# Editing an antibody against a Massilia DUF3703 domain-containing protein

The target, whose residues carry no prefix: MHPKLKRAYRAEMMAARRSYRKREDGSAMRHLEIAHVMAQQYVAPHVATHYWMLKIGLRRRSPLQVWGQLLRIVLGAIGSAVGTVPVGNTGGTNISMFRRLPVDPAIQRLLEK

The starting antibody Fv, with its heavy (H:) and light (L:) chains each numbered sequentially: VH: QVQLVQSGAEVKKPGSSVKVSCKASGGSLSYSRVSWVRQAPGQGLEWMGWIIPTYGITNYAQKFQGRVIITADESSNTAYMELNSLKSEDTAVYYCAKGDYYAGIRFGPGDVDGFYIWGQGTMVTVSS VL: DIVLTQTPLSLPVSLGDQASISCRSSQSLLHSNGNTYLHWYLQKPGQSPKLLIYKVSNRASGVPDRFSGSGSGTDFTLKISRVEAEDLGVYFCSQESPDLPITFGAGTKLELK

None of these binders was made or assayed, so every structure and binding effect is a prediction.

## 1. H:G56->A, H:I105->F and H:P109->Y

This variant was expected to be a far weaker binder than the starting design, our first reference. Originally, H:G56 in CDR-H2 made a backbone hydrogen bond to K4, while in CDR-H3, H:I105 rested against E33, I34 and T90, and H:P109 against P105. The variant could not be placed reliably on the target. Every edit added bulk, so crowding was plausible, but none could be blamed alone.

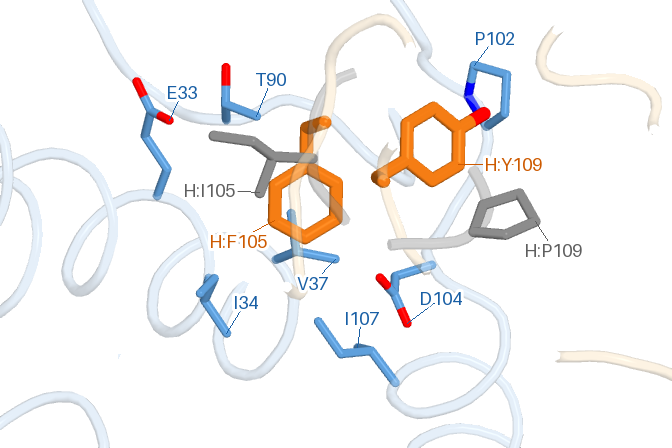
H:I105->F and H:P109->Y near target E33, I34, T90 and D104, with old side chains gray, new ones orange and target residues blue. The close-ups each come from a single predicted structure, whose polar contacts are dashed; a bond that most other predictions lack is treated as absent in the text.

## 2. H:Y55->R, H:I57->Y and H:Y101->L

Again, we had what was expected to be a much weaker binder. In the reference, H:Y55 lay against A8, M38 and L110 and hydrogen-bonded to E12. H:I57 leaned on R109 and L110, and H:Y101 hydrogen-bonded to D104. No trustworthy complex emerged. Arginine may have suited the greasy surroundings of H:55 poorly, and leucine had no hydroxyl to offer D104.

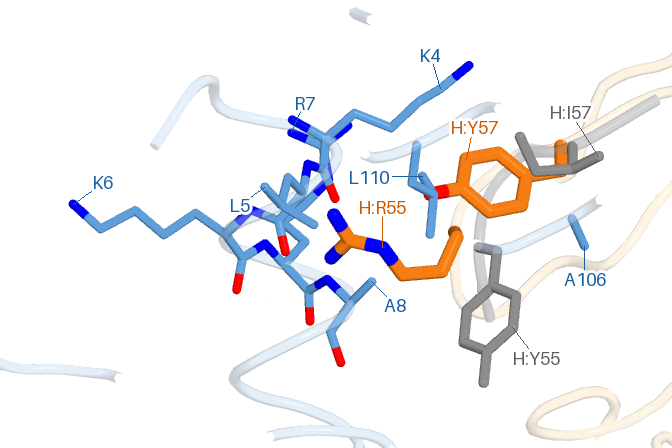
H:Y55->R and H:I57->Y, overlaid on the reference pose, near target K4, A8, A106 and L110.

## 3. H:G56->D and H:I57->D

These edits gave a variant expected to be a stronger binder, and it became the reference. Where glycine had offered only its backbone, H:D56 formed salt bridges with K4 and K113, plus a backbone hydrogen bond to K113. H:D57 gave up the isoleucine's contact with L110, settled against A106 and formed a salt bridge with R109.

So CDR-H2 now presented negative charge to a positive patch. That match probably outweighed the loss of H:Y55's contact with A8 and H:T58's backbone hydrogen bond to R109, although the two aspartates' shares could not be separated.

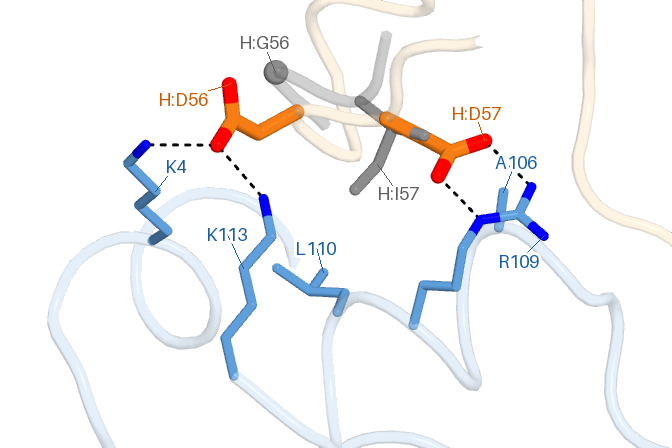
H:G56->D and H:I57->D with target K4, A106, R109, L110 and K113.

## 4. H:G108->Y

The variant was expected to bind about as well as the reference, which stayed. The CDR-H3 glycine had only grazed the stretch from P102 to P105, and tyrosine found no lasting partner.

Contacts did shift around it. H:Y101 gained packing against D104 and A106, and H:R106 against T90. Meanwhile H:A103 left I34, H:P109 left P105, and H:G110 lost its backbone hydrogen bond to D104. Apparently these changes balanced out.

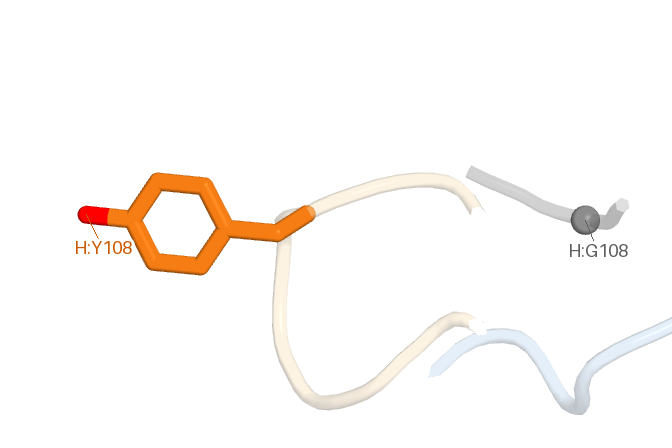
H:G108->Y, with the reference overlaid on the new pose and no target residue near enough to draw.

## 5. H:G108->D

With aspartate at the same position, the design was expected to be a stronger binder, and we carried it forward. Unlike the glycine, H:D108 formed a salt bridge with R30.

The comparison with tyrosine is useful here. Both replacements brought the same gains and losses at neighbouring residues, yet only aspartate paired with R30. That pointed to charge, more than the loop's rearrangement, as the source of the benefit.

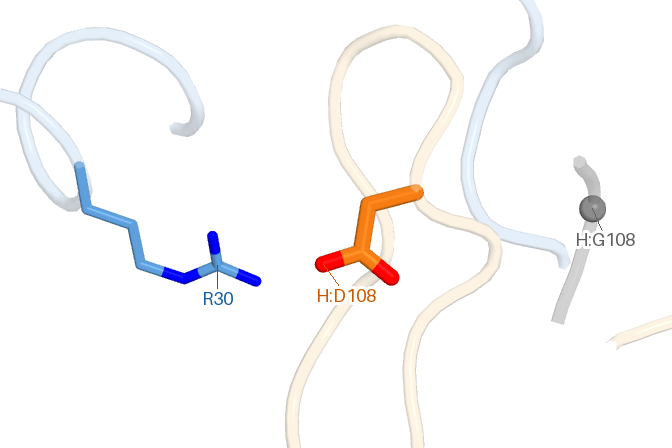
H:G108->D and target R30, with the earlier binder overlaid on the new pose.

## 6. H:L29->F and H:G99->S

This pair left expected binding essentially unchanged and was not kept. Neither H:29 in CDR-H1 nor H:99 in CDR-H3 held a steady contact with the target, before or after. Lying in a CDR did not in itself put a residue at the interface.

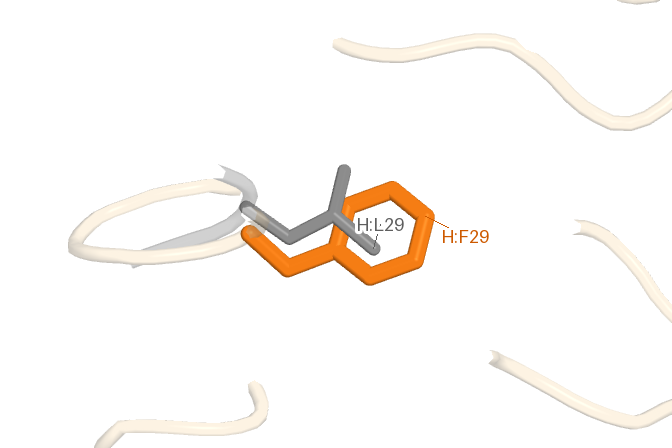
H:L29->F, with no target residue close enough to show.

## 7. H:Y55->Q, H:D57->Y and H:I105->F

A far weaker binder was expected from this combination. In the reference, H:Y55 hydrogen-bonded to E12 and nestled among M38, A106, I107 and L110. H:D57 paired with R109, and H:I105 lay against R30, E33 and I34.

The variant's position on the target was too uncertain to read contacts from. Chemically, though, glutamine lacked the ring's broad nonpolar face, tyrosine could not keep the salt bridge, and phenylalanine needed more room. Any of these might have mattered.

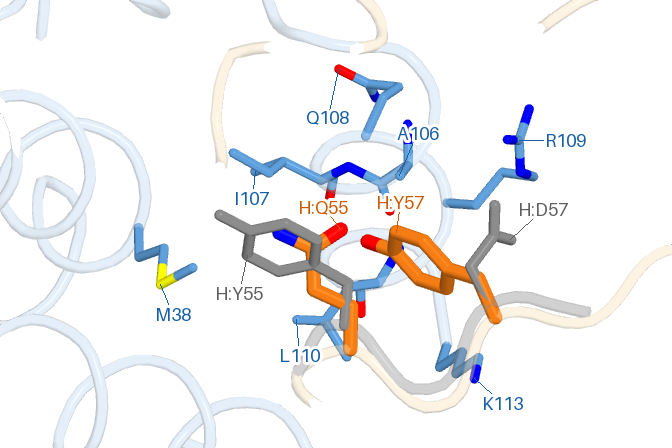
H:Y55->Q and H:D57->Y, overlaid on the reference pose, near target M38, A106, I107, R109 and L110.

## 8. H:Y102->F

Here the variant was expected to be neither a stronger nor a weaker binder, so the tyrosine stayed. This CDR-H3 residue had only brushed D104, and phenylalanine just skimmed R30 and D104. The hydroxyl seemed to contribute little.

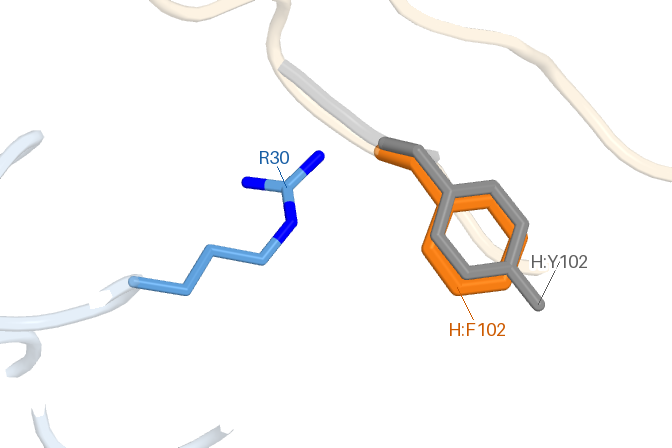
H:Y102->F beside target R30.

## 9. H:Y31->F, H:A103->P and H:Y116->Q

Together these made what was expected to be a stronger binder, our next reference. In CDR-H1, H:Y31 had touched E12 and H31 of the target and hydrogen-bonded to E12. Phenylalanine lost that bond but kept the packing and extended it to A11 and A15.

In CDR-H3, H:P103 kept the alanine's backbone hydrogen bond to R30 and its contact with D104, and also reached I34 and I107. Proline may have stiffened the loop too. Nearby, H:T54 gained contact with A8, while H:116 stayed off the interface with either side chain. Better nonpolar packing was a likely explanation, but no edit was tested alone.

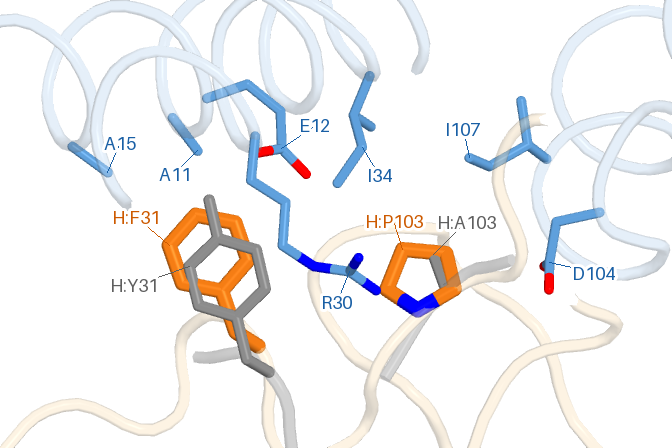
H:Y31->F and H:A103->P with target A11, E12, A15, R30, I34 and I107.

## 10. H:I52->L

Expected binding hardly moved, and the reference stood. Both isomers made only glancing contact with A106 from CDR-H2. H:Y55 and H:Y101 lost their packing against A106, which suggested that those particular contacts were dispensable.

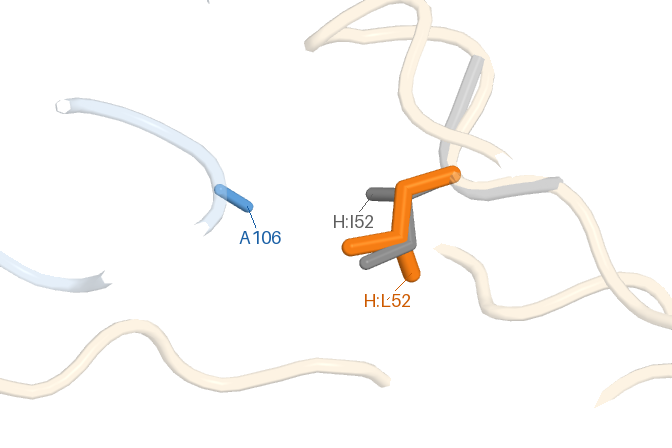
H:I52->L beside target A106.

## 11. H:I52->L, H:D100->K and L:S97->G

This variant was expected to be a comparable binder and was also set aside. The leucine behaved as before, with the same losses at A106. Neither H:100 in CDR-H3 nor L:97 in CDR-L3 engaged the target in either form. H:R106 came close to the like-charged R30, without an evident net cost.

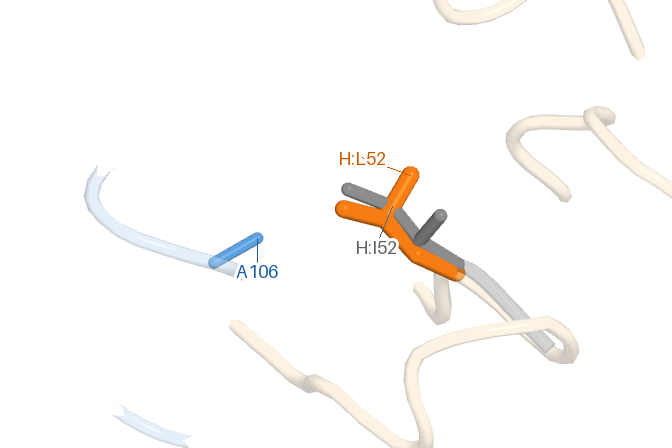
H:I52->L, in its combined variant, next to target A106.

## 12. H:F31->I, H:Y55->W and H:R106->Y

The result was expected to be a much weaker binder. H:F31 had covered A11, E12 and A15, and H:Y55 had joined nonpolar packing to its hydrogen bond with E12. H:R106 in CDR-H3 had formed a salt bridge with E33 while lying along T90 and L101.

No dependable binding arrangement was found. Isoleucine removed a flat ring, tryptophan replaced the phenol with something larger, and tyrosine removed the charge facing E33. We could not tell which mattered most.

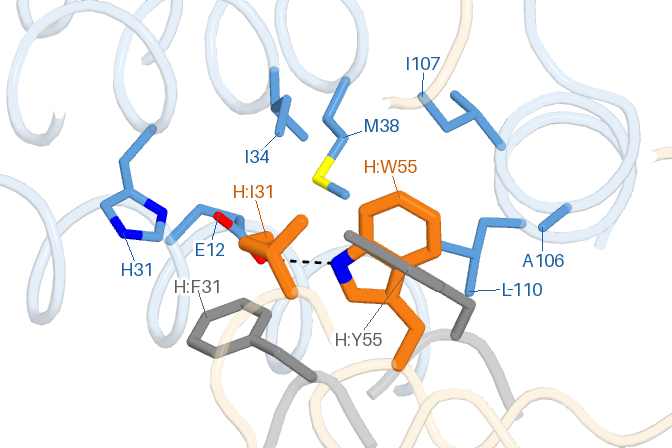
H:F31->I and H:Y55->W near target E12, H31, M38, I107 and L110.

## 13. H:Y101->V, H:I105->D and H:R106->Q

These CDR-H3 edits were likewise expected to make a far weaker binder. The reference used H:Y101 to hydrogen-bond to D104, H:I105 to cover R30, E33 and I34, and H:R106 to pair with E33.

The modelled complex was unreliable, so we could only reason from chemistry. Valine could not make the tyrosine's bond, and the other edits put a negative charge near E33 while removing its positive partner. Aspartate may have been as ill-suited here as it was well-suited to the basic patches.

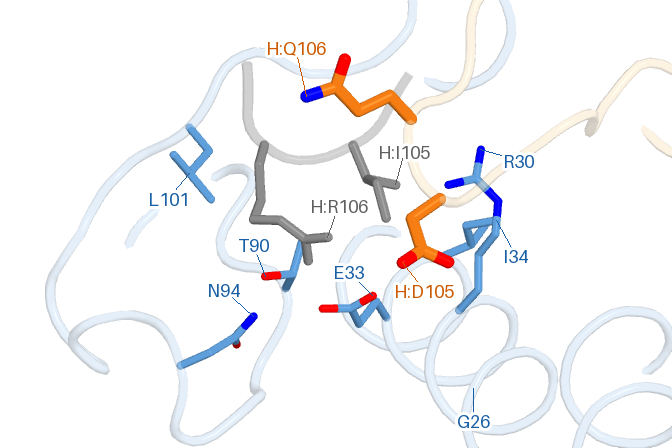
H:I105->D and H:R106->Q, overlaid on the reference pose, near target R30, E33, I34, T90 and L101.

## 14. H:Y102->Q, H:P103->L and H:P109->S

This variant was expected to be a much weaker binder too, and was dropped. Yet H:L103 kept the proline's contacts, H:Q102 pressed more closely on R30 than tyrosine had, and H:S109 grazed D104 and P105 where proline had no steady partner.

H:Y55 traded A106 and I107 for A8, which H:T54 left. H:I105 reached T90, and H:G110 regained its hydrogen bond to D104. These contacts did not explain so large a decline. Removing two prolines might have loosened CDR-H3, but that remained a guess.

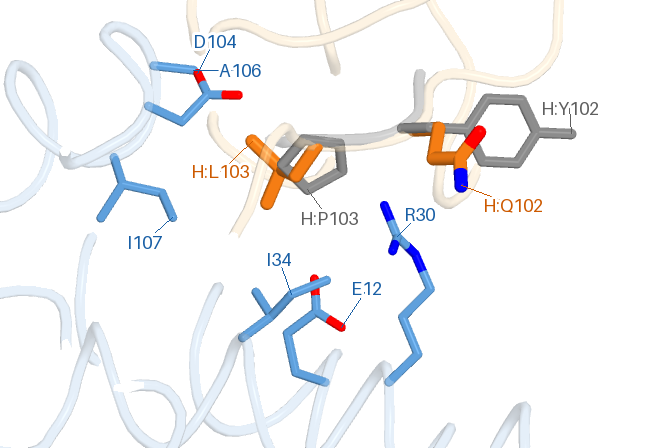
H:Y102->Q and H:P103->L with target R30, I34, D104 and I107.

## What the target wanted from a binder

The best design was variant 9, expected to be a far stronger binder than the start. It carried H:Y31->F, H:G56->D, H:I57->D, H:A103->P, H:G108->D and H:Y116->Q.

Its sequence: VH: QVQLVQSGAEVKKPGSSVKVSCKASGGSLSFSRVSWVRQAPGQGLEWMGWIIPTYDDTNYAQKFQGRVIITADESSNTAYMELNSLKSEDTAVYYCAKGDYYPGIRFDPGDVDGFQIWGQGTMVTVSS VL: DIVLTQTPLSLPVSLGDQASISCRSSQSLLHSNGNTYLHWYLQKPGQSPKLLIYKVSNRASGVPDRFSGSGSGTDFTLKISRVEAEDLGVYFCSQESPDLPITFGAGTKLELK

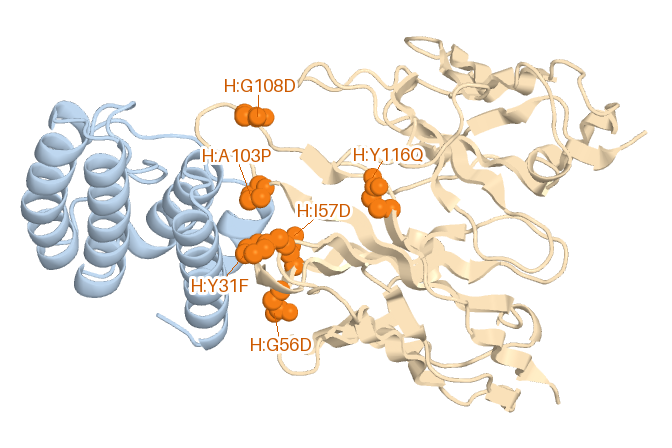
The final complex, with the target pale blue, the binder pale orange and side chains that differ from the start as orange spheres.

The heavy chain carried the modelled interface. The predictions favored acidic residues at H:56 and H:57, facing K4, K113 and R109. They also favored aspartate at H:108, though its salt bridge to R30 was not among the final model's steady contacts.

Against the target's helices, they favored phenylalanine at H:31, tyrosine at H:55, proline at H:103 and isoleucine at H:105. H:Y101 and the backbone of H:G104 hydrogen-bonded to D104, H:R106 paired with E33, and H:F107 lay against R99, L101 and P102.

The predictions argued against disturbing H:Y55, H:Y101, H:I105, H:R106 or the CDR-H3 prolines, with the caution that these were only replaced alongside other edits. Changes away from the interface offered little on their own. The favored binder matched the target's charges patch by patch and kept close nonpolar packing between them.